Target sequence: MILLGASKFPRYKEPPLKTWAGDLKSIKSVFGKDVVLDSSTVKQILRGHPEMAKLRDLKESISLAVACPDFVFRGRYGENIAARKIEAGAFEGRWMMVPYEEGGRVKTAFIVSSVENIKKVVLWKR

Starting nanobody (VHH): QLQLVETGGGLVKPGGSLRLSCVVSGFTDDDYFMAWVRQAPGKELEWVSSIFSGLDSTYYEDSVKGRFTISTDNAKNTLYLQMSSLKPEDTAVYYCARKAITRAEYEYWGQGTQVTVSS

Modelled complex:
């Protein structure tokens, strides 16, 4: 099988963060464990979702969703998915979605228009 | 494994229209994003548009907003980019890409299709 579509986009050519302590943000989830957001993940998110460059502060928007969600859904692979309504700015009225591992790392982030049709188990609701 | 094949590129005059297609083959059971990304000669890759097909959430780069429309036809496993009011600066190779919603990076890419807008 030929993988014609695989990995054509360059990964970051620079190495990931040189120091963990200097480029990490620790976020306490609604379940009480620390969740780590690192700079390489933020860069990967912007590469996959360039429209998020319109957010005033992507790192803080992700952190707010993990710490203060409106919902947390169970993901297909056992991860948590924090969902927080965006209250102002370019995406007002849309939803920040943040898959993360409880006690682990933020995996990614993306914005959707609505959460009403999401067919996932709700783990937590505000 | 998923495979993506773009078609529909060609030569068109300024103000013209083209529709790009990206046929997806293979299996996945995840919700997904798809995107169009372009590369003009000597330039870096530039994101054009994305769609979350499960909820009809669409996003556009500012320079194409109002001129380009991204869409999917799930029955045909095909992603489209309807381009209108084309300008010389839209000249590029256009790639489609796909990722599961839980991934930070696009995983699957097509080979690209050339769009040339010129008098």
């Amino acid at each position: 099988m030929i993988l014609l579509g695989a990995s054509k986009f360059p990964r970051y050519k620079e190495p990931p963060l040189k120091t963990w302590a200097g480029d990490l943000k620790s976020i306490k989830s609604v379940f009480g464990k620390d969740v780590v957001l690192d700079s390489s993940t933020v860069k990967q998110i912007l590469r996959g979702h360039p429209e998020m460059a319109k957010l005033r502060d992507l790192k803080e928007s992700i952190s707010l969703a993990v710490a203060c969600p409106d919902f947390v859904f169970r993901g297909r692979y056992g991860e948590n998915i924090a969902a927080r309504k965006i209250e102002a700015g370019a995406f007002e009225g849309r939803w920040m979605m943040v898959p993360y591992e409880e006690g682990g790392r933020v995996k990614t982030a993306f914005i959707v228009s609505s959460v009403e049709n999401i067919k996932k188990v709700v783990l937590w609701k505000r | 494994q998923l495979q993506l094949v773009e078609t529909g590129g060609g030569l068109v005059k300024p103000g013209g229209s083209l529709r790009l297609s990206c046929v997806v083959s293979g299996f996945t059971d995840d919700d997904y994003f798809m995107a169009w990304v372009r590369q003009a000669p000597g330039k870096e890759l530039e994101w054009v548009s994305s769609i979350f097909s499960g909820l009809d959430s669409t996003y556009y780069e500012d320079s194409v907003k109002g001129r380009f429309t991204i869409s999917t036809d799930n029955a045909k496993n095909t992603l489209y980019l309807q381009m209108s009011s084309l300008k010389p600066e839209d000249t590029a190779v256009y790639y489609c890409a796909r990722k599961a919603i839980t991934r930070a990076e696009y995983e699957y890419w097509g080979q690209g299709t050339q769009v040339t807008v010129s008098s």

The target is a Phage-Barnase-EndoU-ColicinE5/D-RelE like nuclease 3 domain-containing protein from Candidatus Hadarchaeia, or possibly one domain of it. Its site combines a largely helical stretch from Gln44 to Lys54, a hydrophobic strand carrying Phe110, Ile111 and Val112, and a loop around Arg76. Numbering is sequential along each chain. All structures and binding effects here are computed, not measured. Each design makes swaps in the current lead, initially the starting nanobody.

For binding, is arginine 103 to asparagine an upgrade or a downgrade?

Prediction: Neither; a sideways move, so the current lead stays. Both side chains at this CDR3 position only graze target Thr108, which suggests there is little to lose.

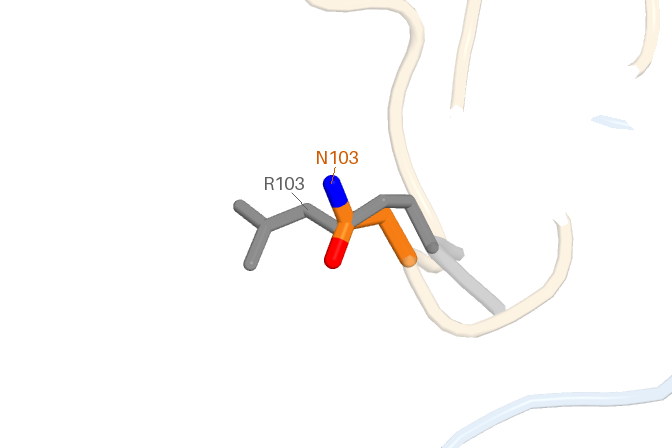
Arginine 103 to asparagine, old side chain gray and new orange, with no target residue (blue in close-ups) near enough to draw. In every panel, a dashed line is a polar contact in that particular model; the description keeps to bonds found in a majority of the models.

Does glutamate 105 to asparagine make a better or a worse binder?

Prediction: A much better binder, which becomes the current lead. In CDR3, Glu105 rests against target Gln44 and forms a salt bridge with target Arg47, whereas the shorter, neutral Asn105 only brushes target Arg11 and Gln44. Elsewhere, binder Asp29 gains a hydrogen bond to target Tyr77 and binder Leu45 meets target Tyr12, while some other packing disappears. These mixed changes do not readily explain the gain.

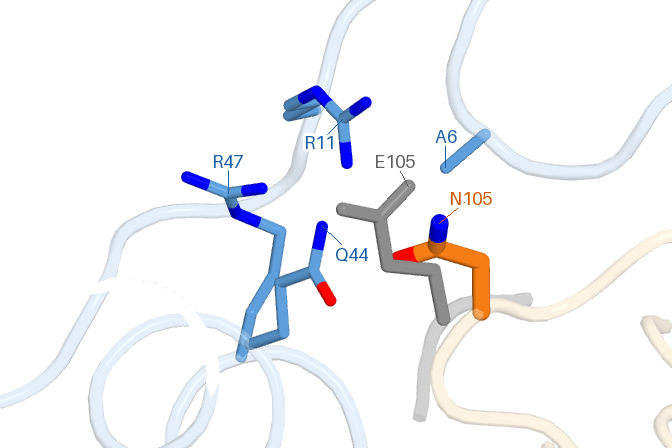
Glutamate 105 to asparagine, with target Arg11, Gln44 and Arg47.

What do serine 50 to threonine and tyrosine 59 to arginine together do to affinity?

Prediction: Affinity decreases sharply, and both CDR2 swaps are dropped. Ser50 hardly reaches target Glu51, but Tyr59 lies against target Glu51, Phe91 and Ile111, hydrogen bonding to target Arg94 and the Ile111 backbone. The design has no reliable pose. Arginine plausibly sacrifices ring packing and repels target Arg94, though its effect is not isolated.

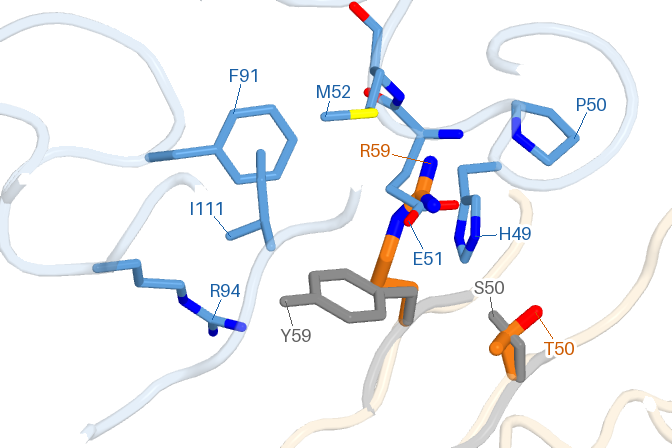
Serine 50 to threonine and tyrosine 59 to arginine, overlaid on the earlier pose, with target Glu51, Phe91, Arg94 and Ile111.

Should I be worried or hopeful about isoleucine 101 to valine with tyrosine 106 to phenylalanine?

Prediction: Worried; binding is expected to worsen greatly, so neither is kept. In the current lead's CDR3, Ile101 leans on target Phe110 and Tyr106 on target Gly48. The swaps remove just a methyl and a hydroxyl, yet no dependable pose remains to show which matters.

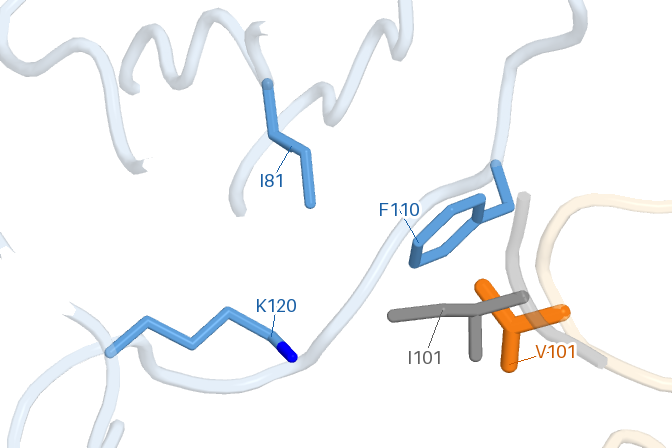
Isoleucine 101 to valine, with target Ile81, Phe110 and Lys120.

How does isoleucine 101 to valine with alanine 104 to glycine affect the bound state?

Prediction: It is strongly destabilised, and the current lead stands. Val101 still meets target Phe110, but Gly104 gives up alanine's packing against target Gln44, and binder Asp29 and Asp30 lose contacts with the target's Arg76 loop. Smaller side chains and a floppier CDR3 could be responsible. Valine appears in both this design and the previous one, but never alone.

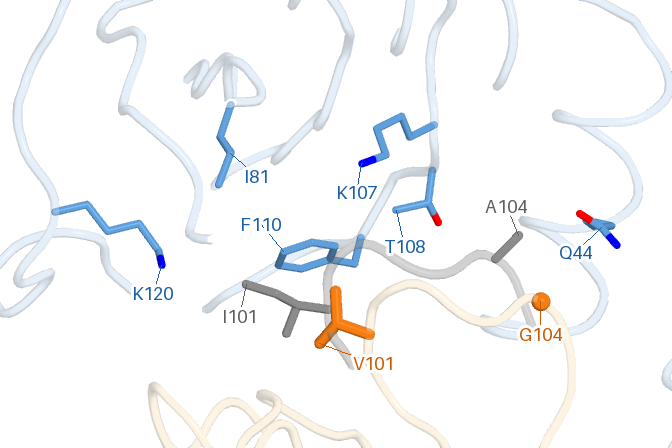
Isoleucine 101 to valine and alanine 104 to glycine, with target Gln44, Ile81 and Phe110.

Is leucine 55 to isoleucine with serine 57 to arginine an upgrade or a downgrade?

Prediction: A large downgrade, and it is set aside. In CDR2, Leu55 only skims the target, while Ser57 sits against target Val112 and hydrogen bonds to the backbone and side chain of target Ser113. The design cannot be placed confidently; arginine may be too bulky for serine's spot.

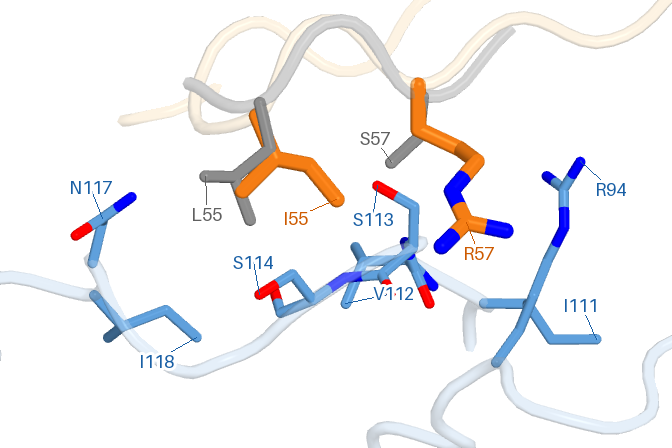
Leucine 55 to isoleucine and serine 57 to arginine, overlaid on the earlier pose, with target Val112 and Ser113.

Could you assess whether aspartate 29 to glutamine gives a better or a worse binder?

Prediction: A much worse binder, so Asp29 stays. This CDR1 residue holds target Arg76 through packing, a salt bridge and a backbone hydrogen bond, and also hydrogen bonds to target Tyr77. Glutamine yields no trustworthy pose, perhaps because a longer, neutral side chain cannot replace the charge pair.

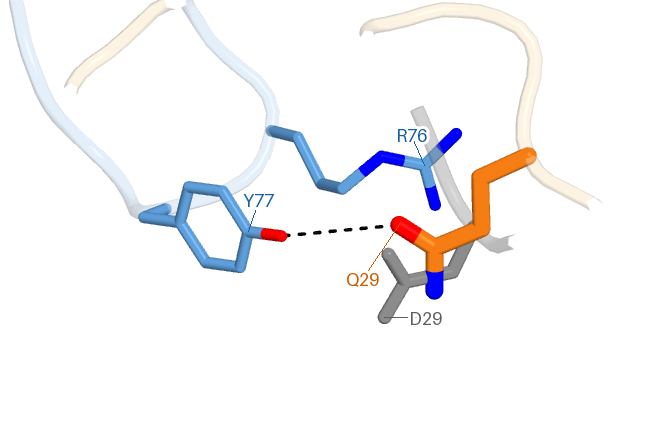
Aspartate 29 to glutamine, with target Arg76 and Tyr77.

What is the effect on affinity of phenylalanine 33 to tryptophan with asparagine 105 to glutamate?

Prediction: Affinity increases greatly, and this design becomes the current lead. In CDR1, Trp33 lies against target His49 and Phe110, as phenylalanine does, and its larger ring system may cover them more fully. Glu105 restores the salt bridge with target Arg47. That reversal leaves Trp33 as the only difference from the starting nanobody, which this design also far outranks, so tryptophan earns the credit for that gain.

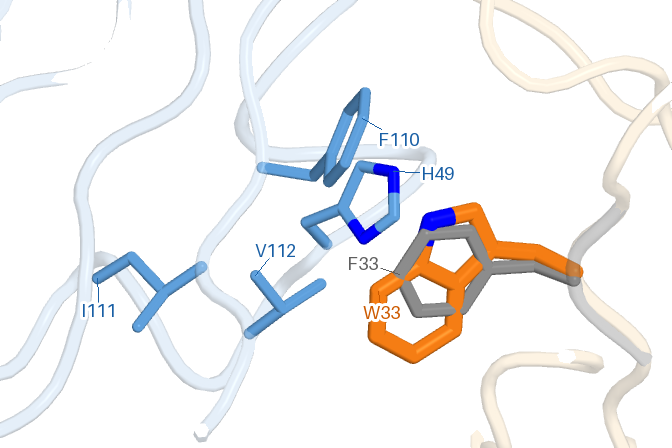
Phenylalanine 33 to tryptophan, with target His49 and Phe110.

Is tyrosine 106 to leucine cause for concern or for optimism?

Prediction: Concern; modelled binding is far weaker, and tyrosine is retained. Tyr106 covers target Gly48, whereas leucine only grazes target Arg47 and Gly48, and the pose shifts. Glycine leaves its backbone exposed, which probably suits a flat ring better than a branched side chain.

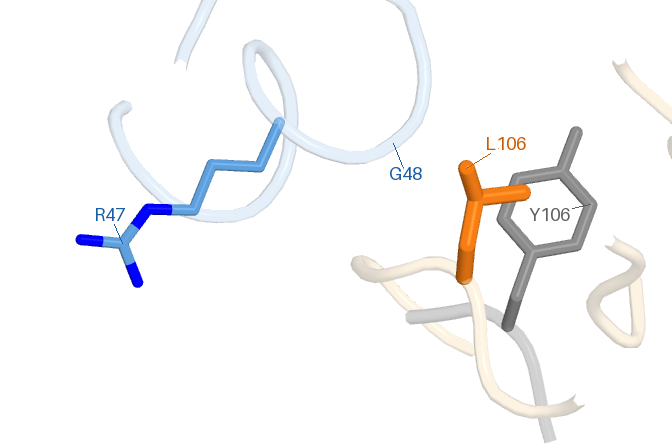
Tyrosine 106 to leucine, with target Arg47 and Gly48.

How would you characterise the impact of isoleucine 101 to threonine on the bound state?

Prediction: It is heavily destabilised, so isoleucine remains. Threonine still contacts target Phe110, but a smaller, polar side chain is likely a poorer partner for that ring. Binder Asp30 also loses its salt bridge with target Lys120, and binder Thr102 its contact with target Glu79.

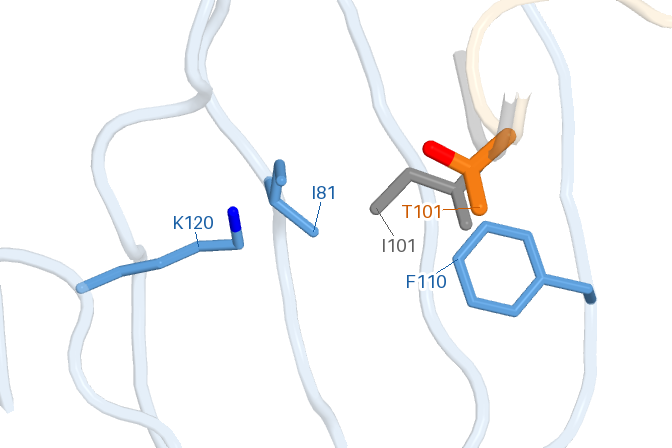
Isoleucine 101 to threonine, with target Ile81, Phe110 and Lys120.

Is threonine 102 to serine with glutamate 107 to aspartate an upgrade or a downgrade?

Prediction: Neither; binding stays comparable, and these CDR3 swaps are not carried forward. The pose shifts, with Ser102 keeping threonine's contact with target Glu79, adding a hydrogen bond to it and reaching target Pro99. The extra contacts bring no evident benefit. Neither acid at binder position 107 steadily engages the target.

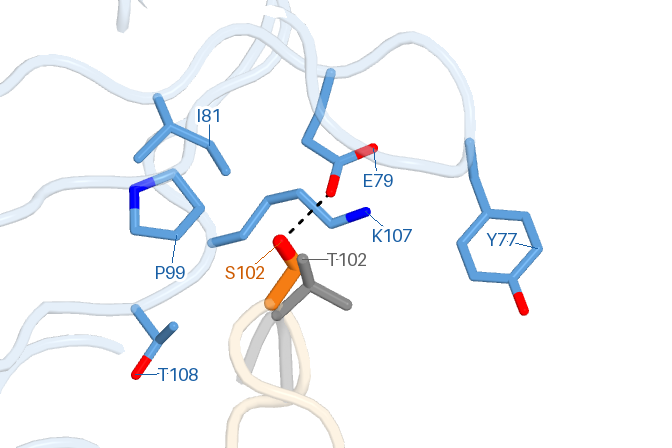
Threonine 102 to serine, with target Glu79 and Pro99.

Does serine 57 to isoleucine turn this into a better or a worse binder?

Prediction: A far worse binder, so serine is kept. Isoleucine preserves packing against target Val112 but lacks a hydroxyl, and the hydrogen bond to the target's Ser113 backbone disappears. The pose moves, gaining some packing elsewhere but breaking the salt bridges to target Arg76 and Lys120. A small polar residue seems to fit best.

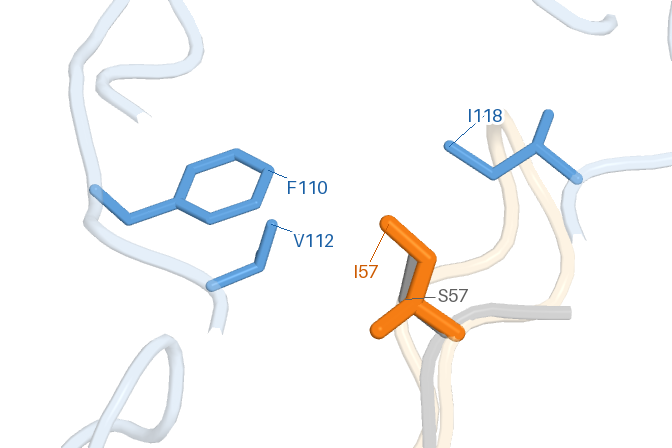
Serine 57 to isoleucine, the old binder overlaid on the new pose, with target Phe110, Val112 and Ile118.

How does affinity respond to phenylalanine 52 to leucine with glutamate 107 to aspartate?

Prediction: Affinity decreases steeply, and the current lead holds. In CDR2, Phe52 presses against target Val112, which leucine scarcely reaches, and contacts with target Lys120 and Glu79 are lost elsewhere. Asp107 makes no steady contact and is tolerated alongside Ser102, so the missing ring is the likelier cause.

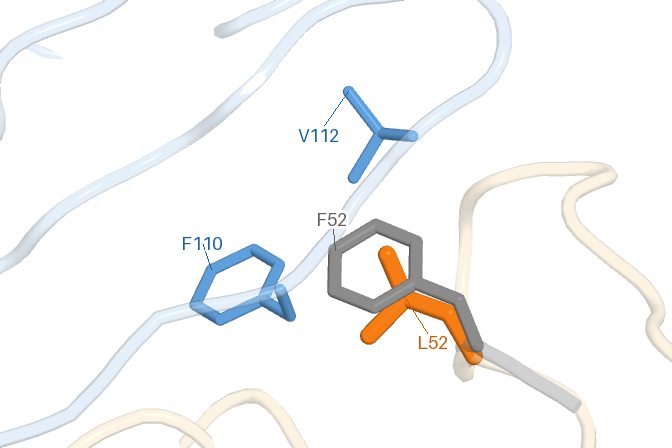
Phenylalanine 52 to leucine, with target Phe110 and Val112.

Should glycine 54 to serine with serine 57 to isoleucine worry or encourage me?

Prediction: It should worry you; expected binding is much poorer, and both swaps are discarded. Gly54 in CDR2 has no lasting target contact, while Ser57 engages target Val112 and Ser113. No convincing pose emerges. Ile57 is already damaging alone, so the effect of Ser54 remains unknown.

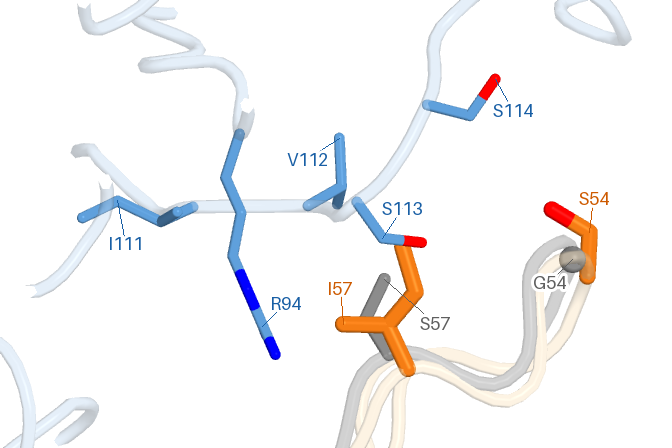
Glycine 54 to serine and serine 57 to isoleucine, overlaid on the earlier pose, with target Val112 and Ser113.

What do phenylalanine 52 to valine and threonine 102 to alanine together do to the bound state?

Prediction: It is severely destabilised, and neither swap is adopted. Phe52 rests on target Val112 and Thr102 on target Glu79. Shrinking both may loosen two loops at once, though there is no reliable pose to confirm this.

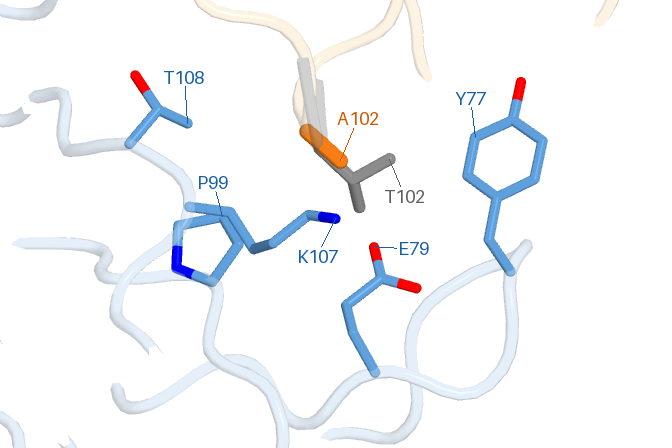
Threonine 102 to alanine, with target Tyr77, Glu79 and Pro99.

The best design overall is the starting nanobody with phenylalanine 33 to tryptophan, which has a confidently modelled interface and much better predicted binding: QLQLVETGGGLVKPGGSLRLSCVVSGFTDDDYWMAWVRQAPGKELEWVSSIFSGLDSTYYEDSVKGRFTISTDNAKNTLYLQMSSLKPEDTAVYYCARKAITRAEYEYWGQGTQVTVSS

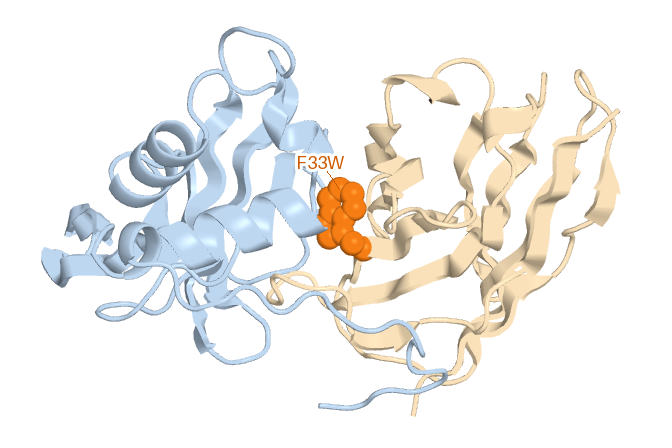
The final complex, target pale blue and binder pale orange, with the phenylalanine 33 to tryptophan swap as orange spheres.

What does this target want from a binder?

The predictions favor large hydrophobic side chains over the target's strand and neighbouring His49: binder Trp33 against target His49 and Phe110, Ile101 against target Phe110, and probably Phe52 against target Val112. Binder Tyr59, changed only in a pair, appears to supply both ring packing and hydrogen bonds. Around this core, they favor a flat Tyr106 over target Gly48, a small Ser57 bonding to the target's Ser113 backbone, and an acidic Asp29 facing target Arg76.

They disfavor a smaller polar residue at binder position 101, bulk at 57, a neutral glutamine at 29, and loss of the ring at 106 and probably at 52 and 59. Binder positions 103 and 107 look more permissive, and 102 appears to accept serine. The salt bridge from binder Glu105 seems dispensable, since asparagine is strongly favored there alongside Phe33, although its pairing with Trp33 is untested.